The surface covered by this nanobody lay on a VapC45 PIN like domain-containing protein from Pseudomonadota. At its center was a loop bearing methionine and proline, flanked by helices that mixed charged side chains with small nonpolar patches.

Target sequence: MKAQIDENLPPALARAIDAIAGTDEHEVFHVREFVMPGTTDLELFDAATQRGIRVHVTQDHHHRKPAEREAIARLGLTVFVLAKGWSTFNHYERAARLLEWWPKMMQQAELVQPGAMFRVPHARASGGRLTQIKVSR

Starting nanobody sequence: QVQLQESGGGLVQAGGSLRLSCAASGYTISKDLMGWYRQAPGKEREFVAAIDSGGVKQYADSVKGRFTISRDNAKNTVYLQMNSLKPEDTAVYYCAAFILRDDSATLYWGQGTQVTVSS

All structures and binding outcomes described here were computed, not measured. Residues are numbered sequentially along each chain, without an antibody numbering scheme. Each trial altered the working design, meaning the best variant up to that point.

## Trial 1: Y59F/D102K

In the binder's CDR2, Tyr59 only grazed target Glu43. Asp102, in CDR3, formed a salt bridge with target Arg15 and a backbone-to-backbone hydrogen bond with Ala12. The predicted effect of Y59F/D102K on binding was unfavorable, and the starting sequence remained the working design.

The variant could not be placed reliably on the target, so its contacts were unknown. A lysine facing Arg15 would plausibly turn attraction into repulsion, although the two substitutions were not separated.

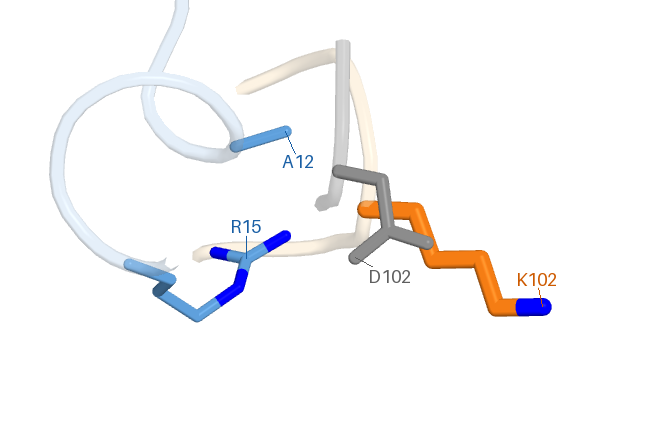
D102K beside target Ala12 and Arg15, with the old side chain in gray, the new one in orange and target residues in blue. Throughout, dashed lines are the polar contacts of just the one model drawn; the text follows the consensus of the predictions, so the two can differ.

## Trial 2: L33Y

Leu33, in the binder's CDR1, rested against four consecutive target residues: Glu33, Phe34, Val35 and Met36. Once L33Y was introduced, the modelled interaction weakened, and leucine was kept.

No dependable model of the complex emerged. A long, rigid tyrosine may have fitted this stretch less well than a compact, branched leucine.

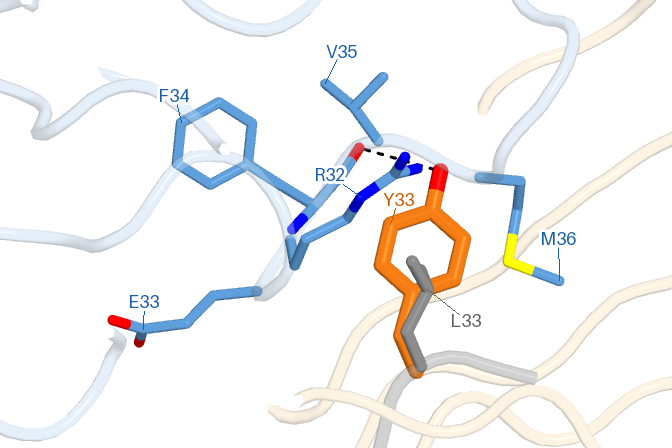
L33Y with the target segment from Arg32 to Met36.

## Trial 3: G35L

Binder Gly35, also in CDR1, made only glancing contact with target Met36. Under G35L, the interface was predicted to become much weaker, and the substitution was dropped.

The new geometry was uncertain. Binder Leu33, Tyr37, Phe47 and Phe98 already surrounded Met36, so glycine's lack of a side chain probably left room that the methionine needed.

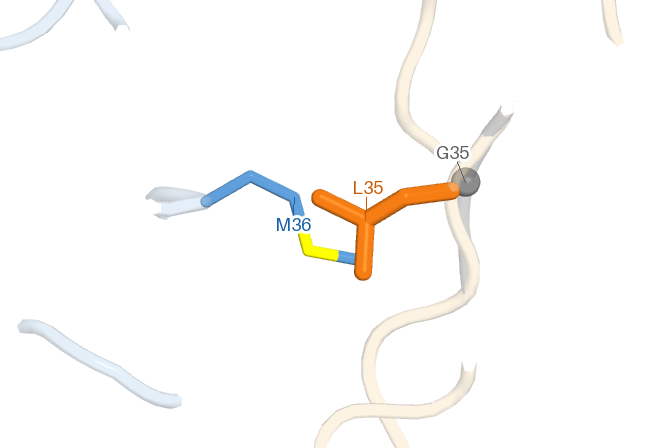
G35L near target Met36, with the variant laid onto the earlier design's pose.

## Trial 4: A96R

Ala96, at the base of the binder's CDR3, lay just within reach of target Met36. When A96R was introduced, the computed complex was far weaker, so alanine stayed.

With no trustworthy arrangement to inspect, the reason could only be inferred. Arginine would bring both bulk and charge into the largely nonpolar space around the methionine.

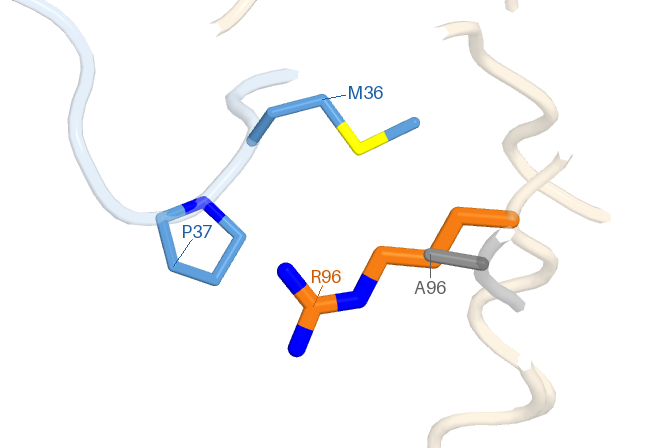
A96R with target Met36 and Pro37.

## Trial 5: D102V

This substitution replaced binder Asp102, the partner of target Arg15 and Ala12, with a neutral valine. Against the working design, the predicted binding of the D102V variant was judged worse, and it was set aside.

Its contacts could not be assigned with confidence. Valine and lysine both removed the carboxylate, which made loss of the salt bridge a likely common cause, with no need to invoke repulsion.

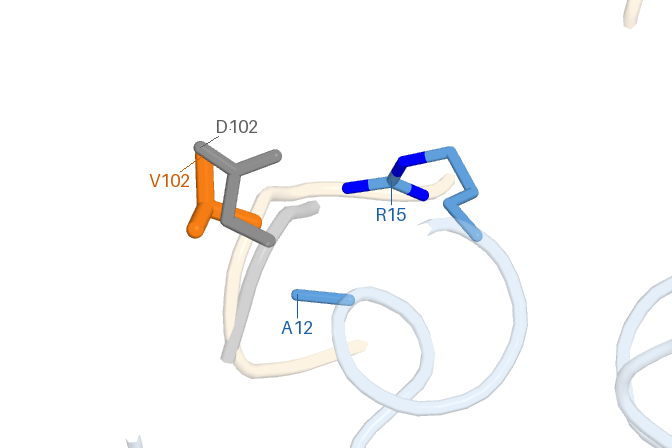
D102V with target Ala12 and Arg15.

## Trial 6: L33N/Q58N

Binder Leu33 covered target residues Glu33 to Met36, while Gln58, in CDR2, touched target Ala47 and hydrogen-bonded to the backbone of Glu43. For L33N/Q58N the prediction was unfavorable, and the working design was unchanged.

The model did not settle on a binding position. A polar asparagine at position 33 could have given up leucine's nonpolar packing, but the pair did not reveal what either substitution did alone.

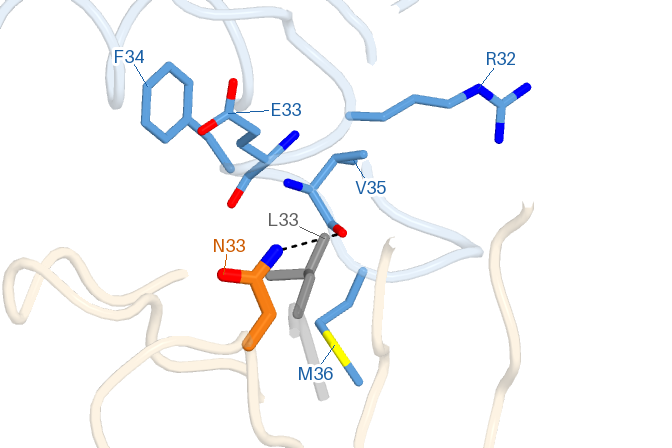
L33N with target Arg32, Glu33, Phe34, Val35 and Met36.

## Trial 7: D52P

Asp52, in the binder's CDR2, lay against target Phe34 and formed a salt bridge with Arg51. Once D52P was introduced, the predicted interaction weakened sharply, and aspartate was retained.

No reliable structure showed why. Proline could not supply the negative charge, and its ring, which restricts the backbone and removes an amide hydrogen, may also have distorted CDR2.

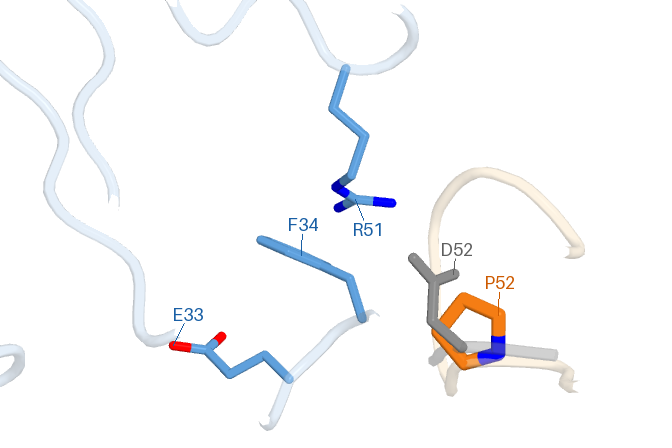
D52P with target Glu33, Phe34 and Arg51.

## Trial 8: Q58W/D103Q

Binder Gln58 contacted target Ala47 and the Glu43 backbone, whereas Asp103, in CDR3, merely brushed target Pro10 and Pro11. Under Q58W/D103Q, the modelled interface became weaker, and neither substitution was kept.

The binder's placement was again doubtful. Tryptophan may have been too large beside the target helix, or removing a negative charge near target Arg15 may have been costly.

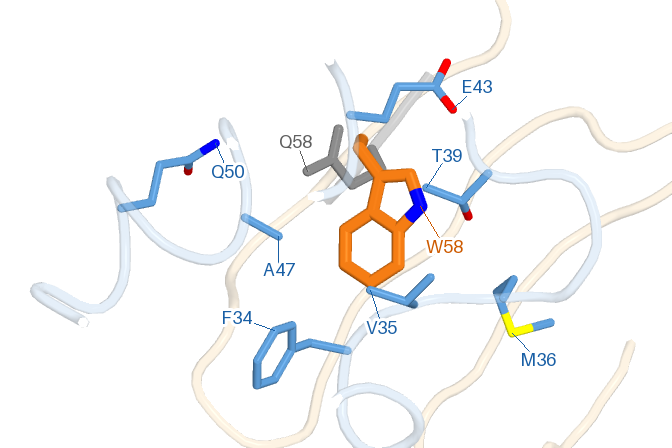
Q58W among target residues including Phe34, Met36, Glu43, Ala47 and Gln50.

## Trial 9: L100G

Leu100, in the binder's CDR3, nestled against target Pro11, Arg32 and Glu33. When L100G was introduced, the complex was predicted to be weaker, so leucine remained.

The variant gave no contacts that could be trusted. Glycine presumably lost the side-chain packing, and it may also have made the loop more flexible and costlier to order on binding.

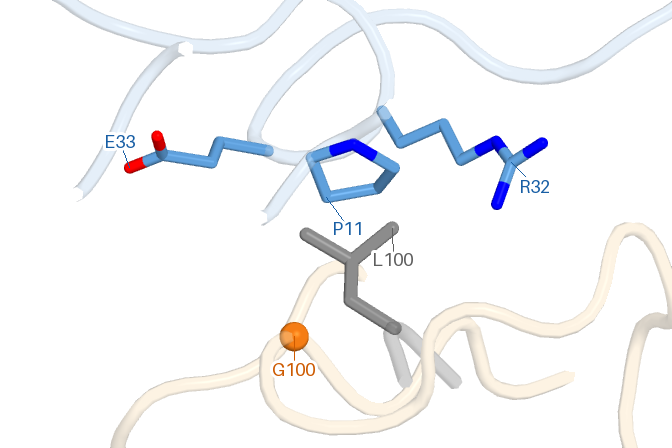
L100G with target Pro11, Arg32 and Glu33.

## Trial 10: F98Q

Phe98, in the binder's CDR3, lay across target Arg32, Met36 and Pro37. Compared with the working design, the F98Q variant was judged far better in predicted binding, and it became the new working design.

Gln98 still touched Arg32 and Met36, and it added hydrogen bonds to the target backbone at Arg32 and Val35. The likely lesson was that this nonpolar-looking patch also exposed backbone groups. An amide could pair with them, whereas a phenyl ring could only cover them.

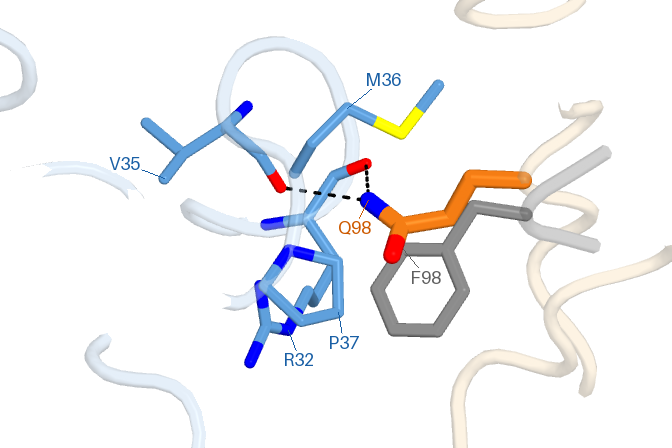
F98Q with target Arg32, Val35, Met36 and Pro37.

## Trial 11: A105Y

Ala105, further along the binder's CDR3, touched only target Arg32. The computed effect of A105Y was favorable, and it was carried forward with F98Q.

Tyr105 reached target Pro11 and His30 as well as Arg32, and its neighbors adjusted. Binder Gln98 gained another hydrogen bond to Arg32, while binder Asp103 met Pro11 and hydrogen-bonded to the Ala12 backbone. In exchange, binder Asp102 lost its bond to Ala12, and Leu100 withdrew from target Arg32 and Glu33. The ring probably filled space that alanine had left empty, though the rearrangement may also have contributed.

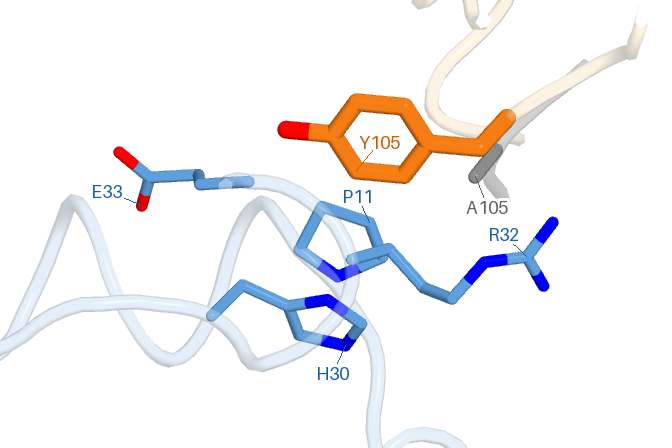
A105Y with target Pro11, His30, Arg32 and Glu33.

## Trial 12: A96W/L107R

Binder Ala96 scarcely reached target Met36, while Leu107, at the other end of CDR3, leaned on Met36 and Pro37. Once A96W/L107R was introduced, the modelled interaction weakened greatly, and the pair was discarded.

Trp96 and Arg107 both touched Met36, but binder Leu33 and Gln98 no longer did. Position 107 lost Pro37 and Gln98 lost a hydrogen bond to target Arg32, although binder Gln58 gained one to the backbone of target Phe34. The larger side chains seemed to displace the methionine's existing partners. This was consistent with A96R, but the share due to each substitution was unknown.

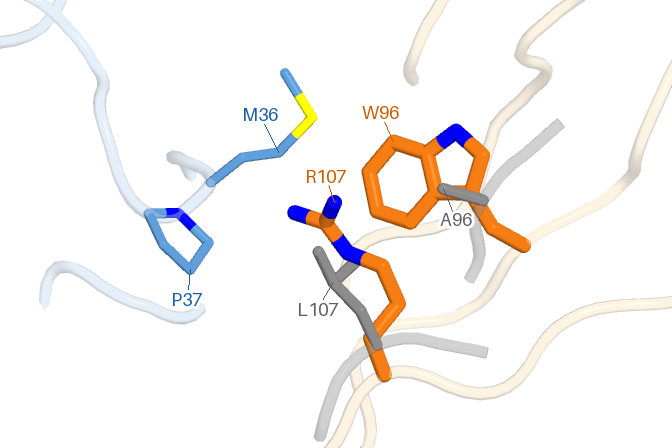
A96W and L107R with target Met36 and Pro37.

## Trial 13: Q98W

Binder Gln98 touched target Met36 and hydrogen-bonded to the backbone of Arg32 and Val35, with a further bond to Arg32. Under Q98W, the interface was expected to become weaker, and glutamine stayed.

Trp98 kept the Arg32 backbone bond and lay against Arg32, Met36 and Pro37, but the other hydrogen bonds disappeared. Binder Tyr105 also shifted from target His30 to Glu33. Glutamine can both donate and accept hydrogen bonds, which probably explained its advantage over both tryptophan and phenylalanine.

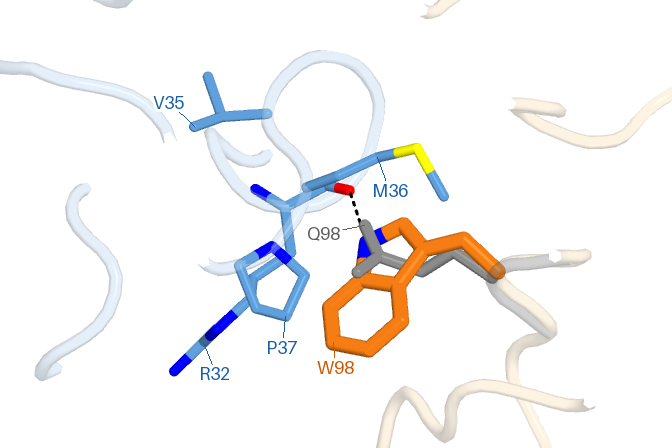
Q98W with target Arg32, Val35, Met36 and Pro37.

## Trial 14: V56I/Q58N

In the binder's CDR2, Val56 touched target Arg51, and Gln58 hydrogen-bonded to the backbone of target Glu43. When V56I/Q58N was introduced, the predicted complex was tighter, and both substitutions entered the working design.

Ile56 reached target Gln50 as well as Arg51, while Asn58 gave up the backbone bond and settled against target Ala47. Lengthening one side chain and shortening the other may have seated CDR2 better on this helix, but neither could be credited alone. Q58N had also appeared in the unfavorable pair with L33N, a reminder that a pair's outcome need not apply to each member.

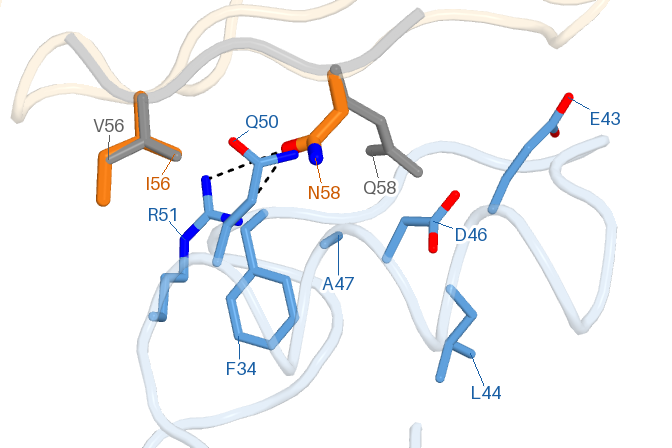
V56I and Q58N with target residues including Glu43, Ala47, Gln50 and Arg51.

## Trial 15: L100F

In the working design, binder Leu100 touched only target Pro11. Set against that design, the L100F variant was judged worse in computed binding and was not kept.

Phe100 retained Pro11 and also reached target Arg15, so the contacts did not explain the loss.

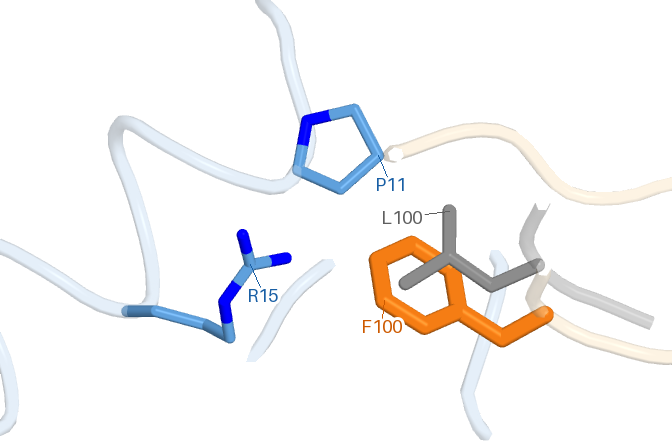
L100F with target Pro11 and Arg15.

## What the predictions favored

The best design overall carried V56I/Q58N/F98Q/A105Y. Its predicted binding was far better than that of the start, and its interface was modelled with confidence.

Final nanobody sequence: QVQLQESGGGLVQAGGSLRLSCAASGYTISKDLMGWYRQAPGKEREFVAAIDSGGIKNYADSVKGRFTISRDNAKNTVYLQMNSLKPEDTAVYYCAAQILRDDSYTLYWGQGTQVTVSS

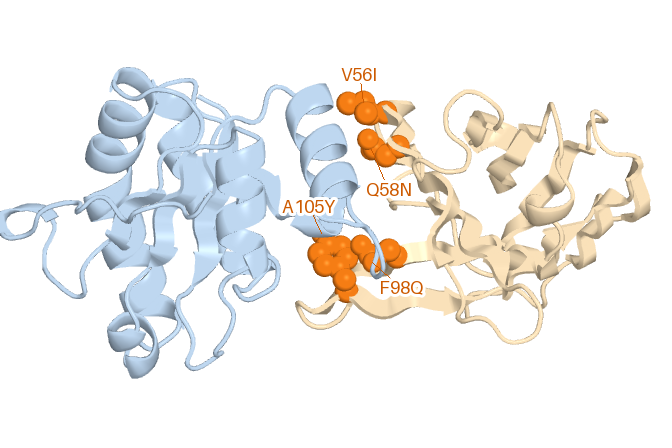
The whole final complex, with the target in pale blue, the binder in pale orange and the side chains that differ from the start as orange spheres.

At the center, the predictions favored a nonpolar cradle for target Met36 and Pro37, built from binder Leu33, Leu107 and the framework residues Tyr37 and Phe47. Beside it, glutamine at position 98 paired with the target backbone and gave the largest predicted gain.

On one flank, they favored tyrosine at binder position 105, spanning target Pro11, His30 and Arg32, with leucine at 100 and acidic residues near target Arg15. That salt bridge came from binder Asp102 at the start and from Asp103 in the final model. On the other flank, they favored binder Asp52 opposite target Arg51, together with the Ile56 and Asn58 pair. Binder Lys57, Asp61 and Lys64 made polar contacts with target Gln50, Glu43 and Asp46, respectively, but were never varied.

The predictions argued against bulk at binder positions 35 and 96, proline at 52, aromatic rings at 33, 98 and 100, glycine at 100, and removal of the acid at 102. Overall, they favored a binder that left room for the target's methionine, hydrogen-bonded to the backbone beside it, and met the flanking arginines with negative charge.